Engineer: The target is an ABM domain-containing protein from Actinomycetes, possibly just one domain of it, and the binder is a 79-residue minibinder.

Target sequence: MNQPAPVIVMAILLPRPGSEDRVESALLKAVEATHAQDDGCELYAAHRRIKGKPGFVVIEKWSSGALLGAHASGPAFAALTSDLVDLLVEPMEVSVLQPLPAGDEKLGQL

Starting binder sequence: SELKRLKADFAEFVADEISDSHFTVVGLAMAAFRKFLEGGKPEDFLRIYENVKEKVGSEDLARKFANHLLRLTEIVRRQ

Modelled complex:
């Protein structure tokens, strides 16, 4: 009864033309920092878009909303947002999501 | 410890009251706050408050945000 629900996060980053490598470098640094520093991180994985405009997507899993809040106010995320100043065409788009498990235990959830 | 508890309270506030679209505002504010803790002046703190207020569009949320940071400042600087 006291288990907090996990949360999933999707973040979309669209670099300005010519800033793609800088955004990638900042993201990979944030991945390493998040894994090292942020309790409750069960997944924090950067992805490059395969088609369309150059861009990145981060997919995350946190043990609880409170632990996501600690990450959002923590040093790894602060450094990322600072590193990304003026590098994106628009602010990072962040969505916090509730899992909807279904079907196969492995295939139906992160 | 009191610092650990205050950090947890702040994390819960962020999780519960800050909308998804404003998480980057929190990130930038925390970057500035860490610099403020290294020797910033009161006007540097006021600038953090004003930016949060402007970006989130809520004086109530900005005041709550600033109050959490002030409590953290008091503990950190008492050391």
């Amino acid at each position: 009864m006291n288990q907090p629900a996990p949360v999933i996060v999707m973040a979309i980053l669209l670099p300005r033309p010519g800033s793609e490598d800088r955004v990638e470098s900042a993201l990979l640094k944030a991945v390493e920092a998040t894994h090292a520093q942020d309790d409750g991180c069960e997944l924090y994985a950067a992805h490059r878009r395969i088609k369309g405009k150059p861009g990145f997507v981060v997919i995350e899993k946190w043990s609880s909303g409170a632990l996501l809040g600690a990450h959002a106010s923590g040093p790894a995320f602060a450094a990322l947002t600072s590193d990304l100043v003026d590098l994106l065409v628009e602010p990072m788009e962040v969505s916090v999501l509730q899992p909807l498990p279904a079907g196969d235990e492995k295939l139906g959830q992160l | 410890s009191e610092l650990k508890r205050l950090k947890a309270d702040f994390a819960e506030f962020v999780a519960d009251e800050i909308s998804d679209s404003h998480f980057t505002v929190v990130g930038l504010a925390m970057a500035a706050f860490r610099k403020f803790l290294e020797g910033g002046k009161p006007e540097d703190f006021l600038r953090i408050y004003e930016n949060v207020k402007e970006k989130v569009g809520s004086e109530d949320l900005a005041r709550k945000f600033a109050n959490h940071l002030l409590r953290l400042t008091e503990i950190v600087r008492r050391q």

Where is the site?

Analyst: It covers a largely helical stretch of the target from Gly65 to Ser82, rich in small side chains, along with loop residues Val85 and Met92 and strand residues Val94 and Val96. The binder faces it with helix 1, including positions 10 to 15, and helix 2, including positions 20 to 34. All structures and binding effects here are computed predictions, not laboratory measurements. Each mutant is made from, and compared with, the best design so far, called the reference.

Engineer: Do A15N, F23K, L28H and M30T together do anything to binding?

Analyst: Yes, they are predicted to weaken it greatly, and the mutant has no reliable placement on the target. In the starting binder, Ala15 rests on target Gly65, Phe23 on Leu68, Ala72 and Val96, Leu28 on Thr81, and Met30 on Ser73. All four become more polar. A lysine in the nonpolar patch around binder position 23 looks costly, but its effect cannot be separated from the others.

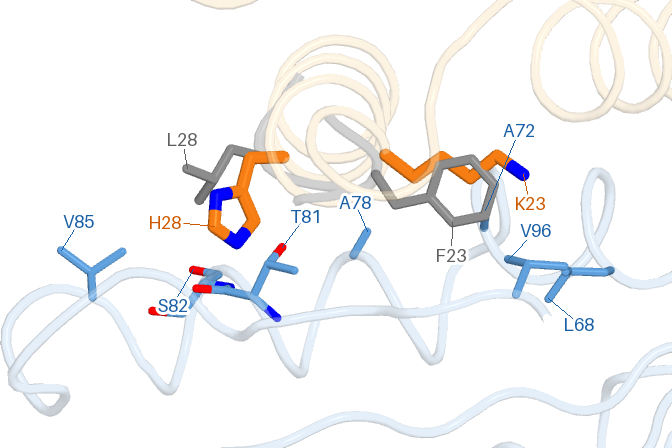
F23K and L28H are laid onto the reference pose near target Leu68, Ala72, Thr81 and Val96, with old side chains gray, new ones orange and target residues blue. The close-ups each come from a single predicted structure, whose polar contacts are dashed; the discussion ignores those that don't recur across predictions.

Engineer: Do D20N, V26L, L28R and A31L leave affinity intact?

Analyst: No, predicted affinity drops sharply, with no trustworthy complex to inspect. In the reference, binder Asp20 hydrogen-bonds to the backbone of target Val96, while Val26, Leu28 and Ala31 meet target Ser73, Thr81 and Ala78, respectively. Three larger side chains may crowd this face of helix 2.

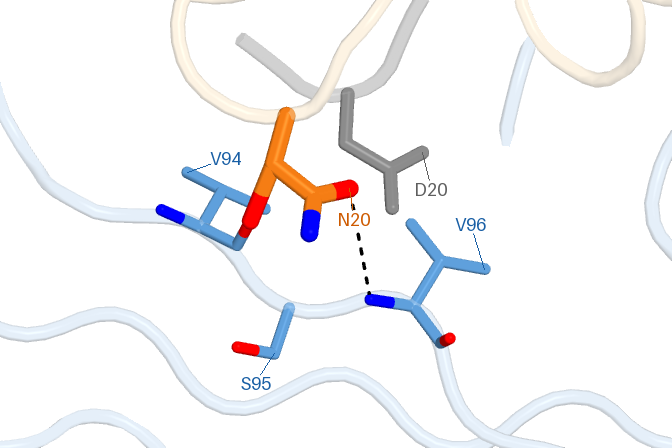
D20N is shown beside target Val94, Ser95 and Val96.

Engineer: How does T24P alter the interaction?

Analyst: The modelled interaction is greatly enhanced, and this mutant becomes the reference. Binder Thr24, in helix 2, only grazes target Phe77, Thr81 and Met92, whereas proline settles against Met92 and Val94. Binder Asp20 also gains contact with target Val94. Proline often disrupts helices, but here its nonpolar ring seems to suit the hydrophobic surface opposite.

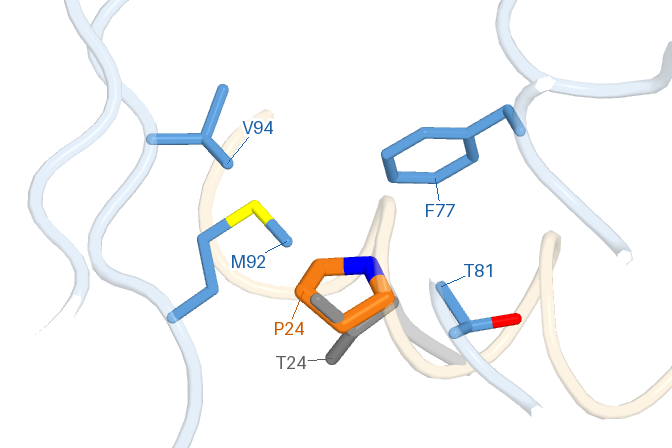
T24P is shown with target Phe77, Thr81, Met92 and Val94.

Engineer: Does the F10L mutant bind more tightly than the reference?

Analyst: Yes, it is predicted to bind more tightly, and the substitution is carried forward. Both side chains reach from helix 1 to target Ser73, and elsewhere binder Phe23 picks up contact with target Val96. The smaller leucine may let the binder seat itself better while keeping this position nonpolar.

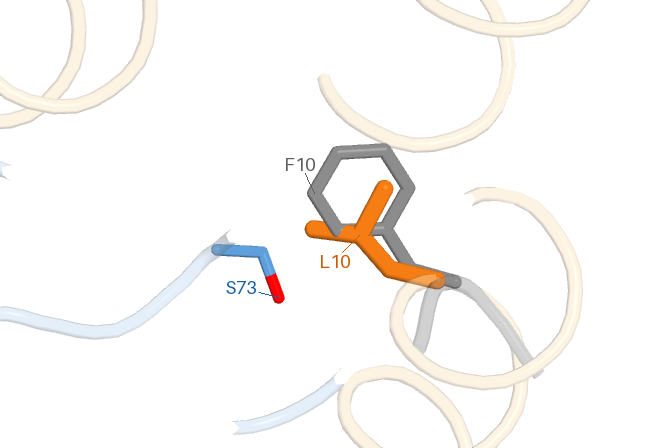
F10L is shown next to target Ser73.

Engineer: Is the mutant with A11I, V26H, M30F and R34F a stronger binder?

Analyst: No, it is predicted to be far weaker, and its position on the target is uncertain. In the reference, binder Ala11 lies against target Gly69 and Ala70, Val26 and Met30 against Ser73, and Arg34 against Gly74 and Pro75. Such small target residues bring the chains close, perhaps too close for a branched side chain and three aromatic rings.

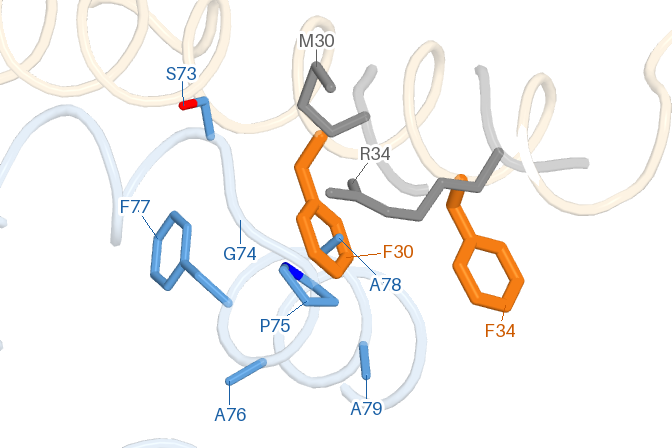
R34F and M30F are laid onto the reference pose along target Ser73 to Ala79.

Engineer: Does P24A do anything to binding at all?

Analyst: Yes, it weakens predicted binding, so proline stays. Binder Pro24 presses against target Val94, while alanine loses that contact and only brushes Phe77 and Thr81. Alanine is the better helix former, but its methyl group is probably too short to reach the target's strand.

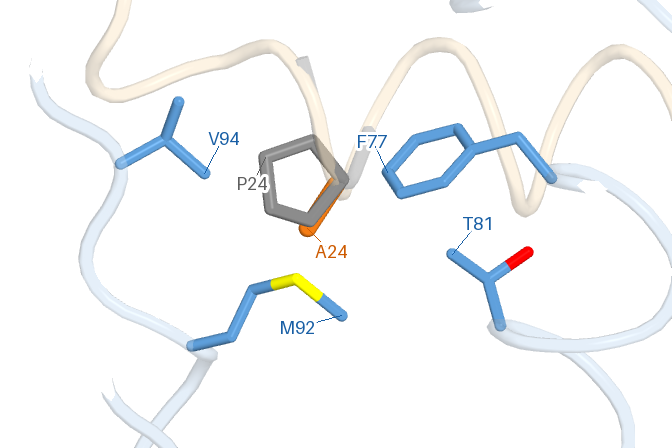
P24A is shown among target Phe77, Thr81, Met92 and Val94.

Engineer: Does E12K leave affinity intact?

Analyst: Yes, computed affinity is about the same, and the reference is kept. Binder Glu12, in helix 1, only skims target Ala66, and lysine makes no lasting contact. Tolerance of a charge reversal suggests that this position lies at the edge of the interface.

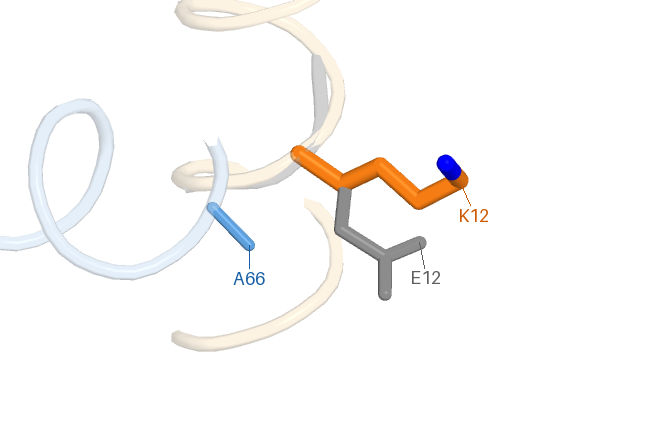
E12K is shown near target Ala66.

Engineer: How do L6A, A11G, D20P and R34L alter the interaction?

Analyst: The predicted interaction is enhanced, and all four enter the reference. Binder position 6 has no stable target contact before or after. Ala11 sits on target Gly69 and Ala70, which glycine touches only lightly. Pro20 keeps the packing against target Val94 and Val96 but gives up aspartate's contact with Ser95 and its hydrogen bond to the Val96 backbone. Leu34 keeps target Pro75 and loses Gly74, and binder Phe23 loses target Val96.

These losses do not explain the gain. Nonpolar side chains may suit the target's valines and proline better than charged ones, but no single substitution can take the credit.

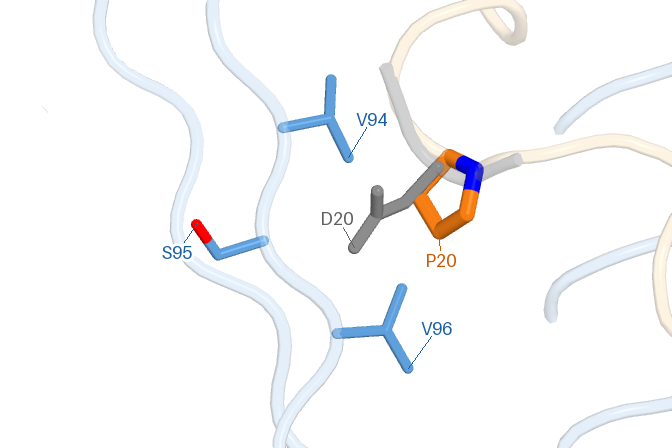
D20P is shown alongside target Val94, Ser95 and Val96.

Engineer: Does the M30I mutant bind more tightly than this reference?

Analyst: No, modelled binding is essentially unchanged, so methionine stays. Isoleucine keeps the contact from helix 2 to target Ser73 and adds one to Ala78. Either hydrophobic side chain seems adequate, and an extra contact need not bring a benefit.

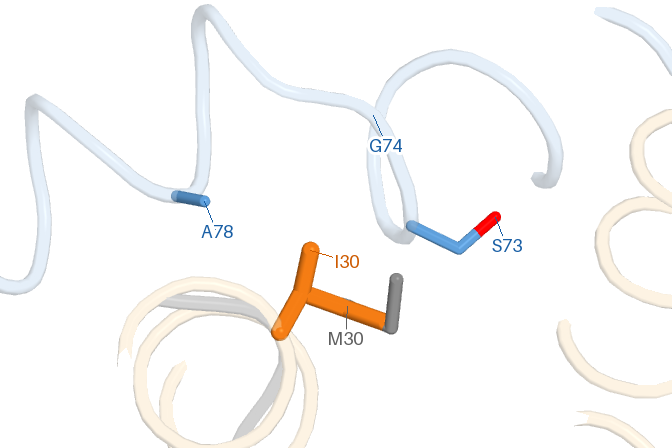
M30I is shown with target Ser73, Gly74 and Ala78.

Engineer: Do G11A, L28V, A32S and L34R make a stronger binder?

Analyst: No, the prediction is a weaker one. Binder Ala11 regains target Ala70, Arg34 meets Pro75 as leucine does, and position 32 still has no persistent contact. Val28 keeps the hydrogen bond from its backbone to target Thr81 but loses leucine's packing against Thr81 and Val85. That shorter reach is a plausible cause, though the reversions at 11 and 34 could also contribute.

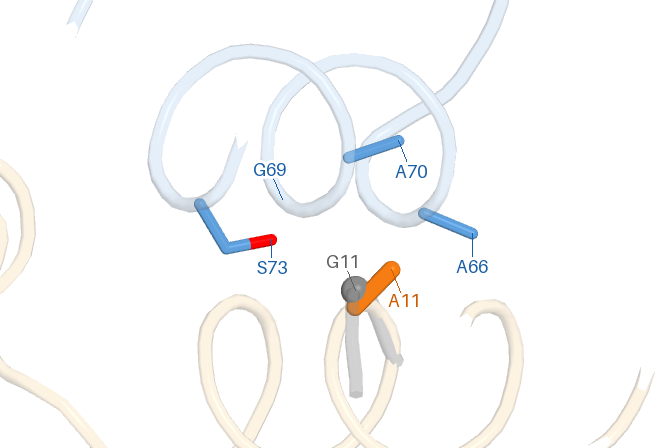
G11A is shown facing target Ala66, Gly69, Ala70 and Ser73.

Engineer: Do L10E, G27V, M30K and L34I do anything to binding?

Analyst: Yes, they weaken predicted binding severely, leaving no dependable bound arrangement. Binder Leu10 and Met30, both against target Ser73, become charged, and charges are costly to bury. Binder Gly27 approaches closely enough for its backbone to hydrogen-bond to target Thr81, so valine may not fit. Isoleucine also changes the shape offered to target Pro75. Any of these could matter.

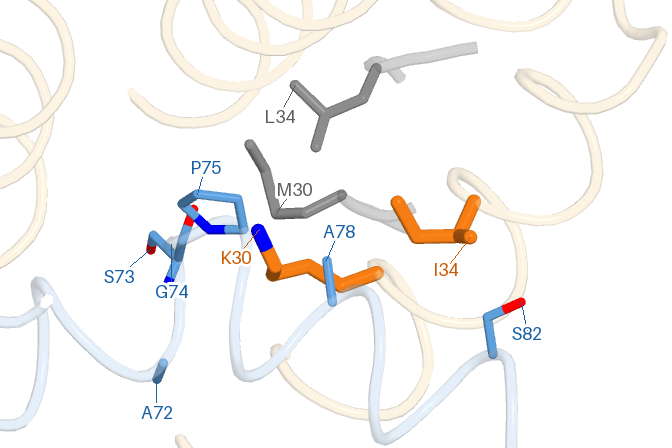
M30K and L34I are shown near target Ser73, Pro75 and Ala78.

Engineer: Is affinity intact with E12D?

Analyst: Yes, it is expected to be intact, and the reference stands. Aspartate keeps the negative charge on a shorter side chain and, like glutamate, makes only glancing contact with target Ala66. That again fits a peripheral position.

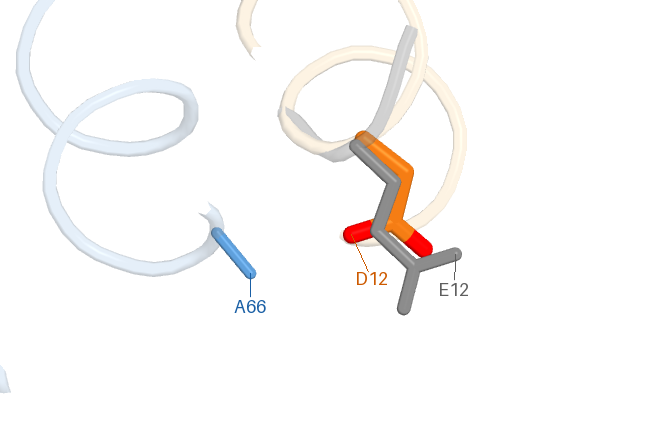
E12D is shown beside target Ala66.

Engineer: Tell me how L28P alters the interaction.

Analyst: The computed interaction is greatly diminished. Proline still lies against target Thr81, but loses leucine's backbone hydrogen bond to it and the contact with Val85. Binder Pro24 gains target Pro91, which evidently does not compensate. Proline lacks a backbone amide hydrogen and may distort this part of helix 2, so what suits positions 20 and 24 need not suit 28.

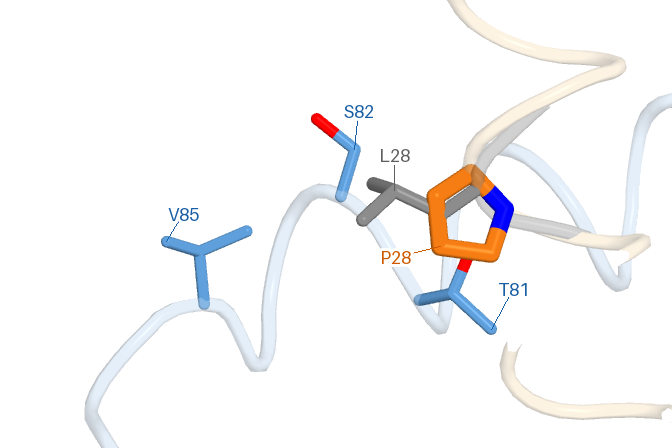
L28P is shown with target Thr81, Ser82 and Val85.

Engineer: Does the P24Q mutant bind more tightly than the reference?

Analyst: No, predicted binding is essentially unchanged, and proline is retained. Glutamine trades the contact with target Val94 for packing against Thr81, Pro91 and Met92, plus a hydrogen bond to the Met92 backbone. Taken with threonine and alanine, this suggests that binder position 24 needs firm contact with this region, which a ring or a long polar side chain can supply.

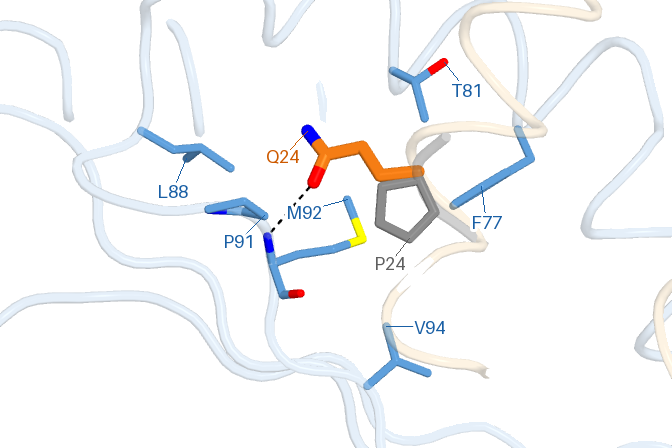
P24Q is shown among target Thr81, Pro91, Met92 and Val94.

Engineer: Is the mutant with E12T, A15G, P20N and L28H a stronger binder?

Analyst: No, it is modelled as weaker. Binder positions 12 and 15 remain marginal contacts, and Asn20 meets target Val94 and Val96 as proline does. His28 keeps the backbone hydrogen bond to target Thr81 but loses the packing against Thr81 and Val85, and binder Phe23 loses target Phe77. The echo of the Val28 mutant suggests that leucine's packing matters, though neither mutant isolates it.

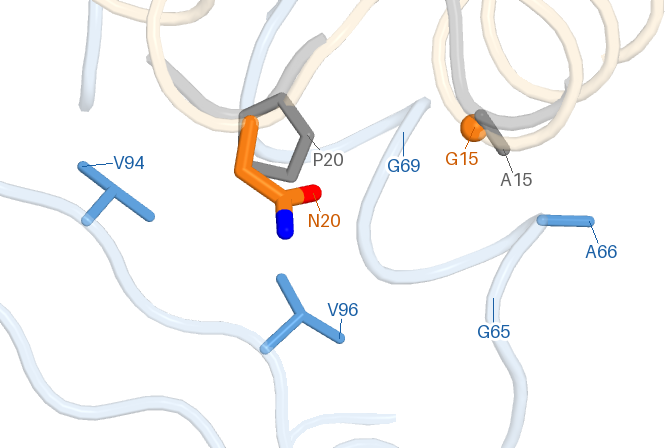
P20N and A15G are shown with target Gly65, Gly69, Val94 and Val96.

Engineer: Does L10N do anything to binding?

Analyst: Yes, it is predicted to weaken it greatly, and no credible complex emerges. Binder Leu10 rests on target Ser73. Asparagine is similar in size but polar and less favorable in a helix, so it may undermine both that packing and helix 1 itself.

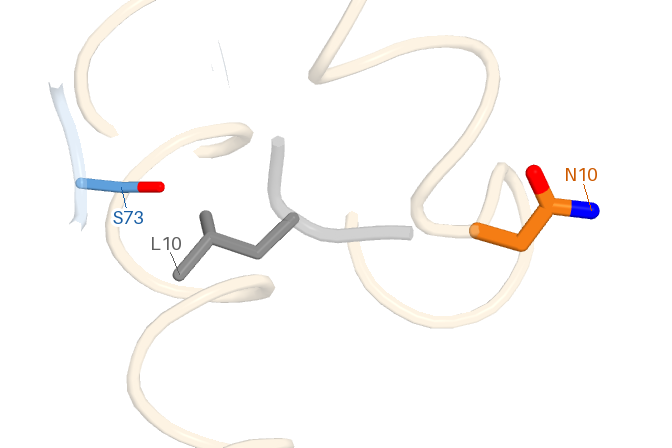
L10N is laid onto the reference pose beside target Ser73.

Engineer: Does L10D leave affinity intact?

Analyst: No, predicted affinity falls steeply, again without a reliable placement. Aspartate would put a charge where leucine meets target Ser73. Since neutral asparagine also fares badly, the loss of a hydrophobic, helix-friendly side chain is a likelier explanation than charge alone.

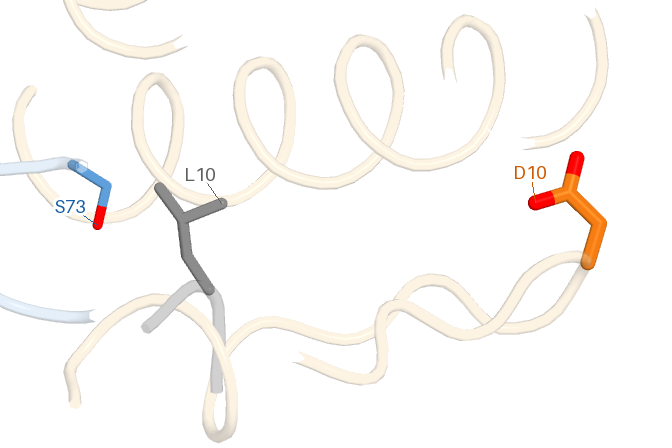
L10D is laid onto the reference pose next to target Ser73.

Engineer: How does L34Y alter the interaction?

Analyst: It leaves the predicted strength about the same, so leucine stays. Tyrosine keeps the contact with target Pro75, adds Gly74 and Ala78, and hydrogen-bonds to the Ser73 backbone. The new bond may merely replace one with water, but the contacts alone do not explain the lack of gain.

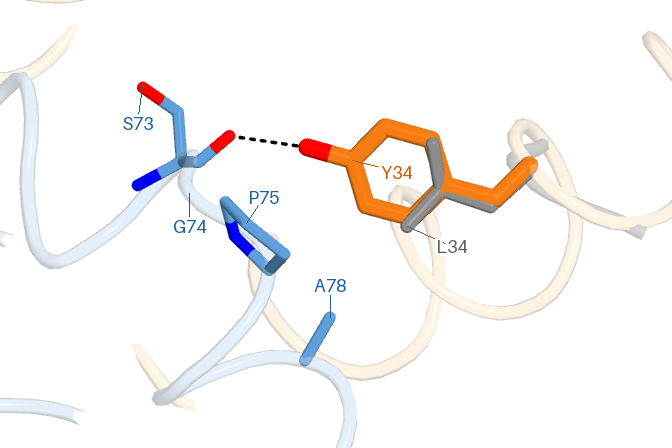
L34Y is shown with target Ser73, Gly74, Pro75 and Ala78.

Engineer: Which design comes out best overall?

Analyst: The one carrying L6A, F10L, A11G, D20P, T24P and R34L. It is predicted to bind far better than the start, with a confidently modelled interface.

Its sequence is: SELKRAKADLGEFVADEISPSHFPVVGLAMAAFLKFLEGGKPEDFLRIYENVKEKVGSEDLARKFANHLLRLTEIVRRQ

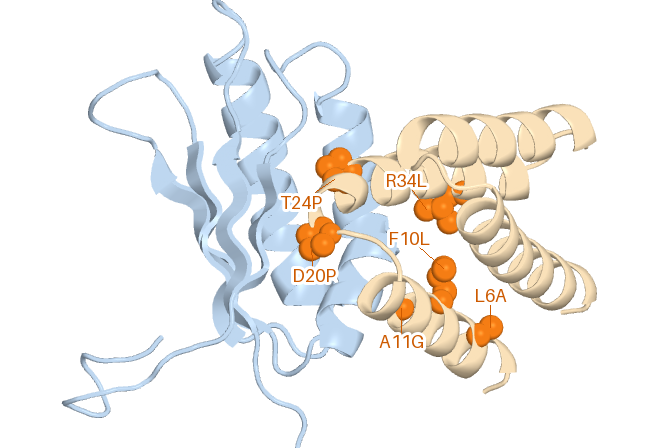
The whole final complex is shown with the target pale blue, the binder pale orange and side chains that differ from the start as orange spheres.

Engineer: What does this target want from a binder?

Analyst: The predictions favor a close, mostly nonpolar face. The clearest preferences are leucine at binder position 10 against target Ser73, proline or glutamine at 24 reaching the region of target Met92 and Val94, and leucine at 28 against target Thr81 and Val85, with its backbone hydrogen bond preserved.

Support is less direct for binder Val14 on target Gly69, Pro20 on Val94 and Val96, Phe23 on Leu68, Ala72 and Phe77, Val26 on Ser73, and the small Gly27 and Ala31 at Thr81 and Ala78. Binder position 30 accepts methionine or isoleucine, 34 accepts leucine or tyrosine, and 12 tolerates either charge.

The predictions argue against asparagine or aspartate at 10, alanine or threonine at 24, and proline at 28. They also disfavor adding several bulky, polar or charged side chains to the contact face at once.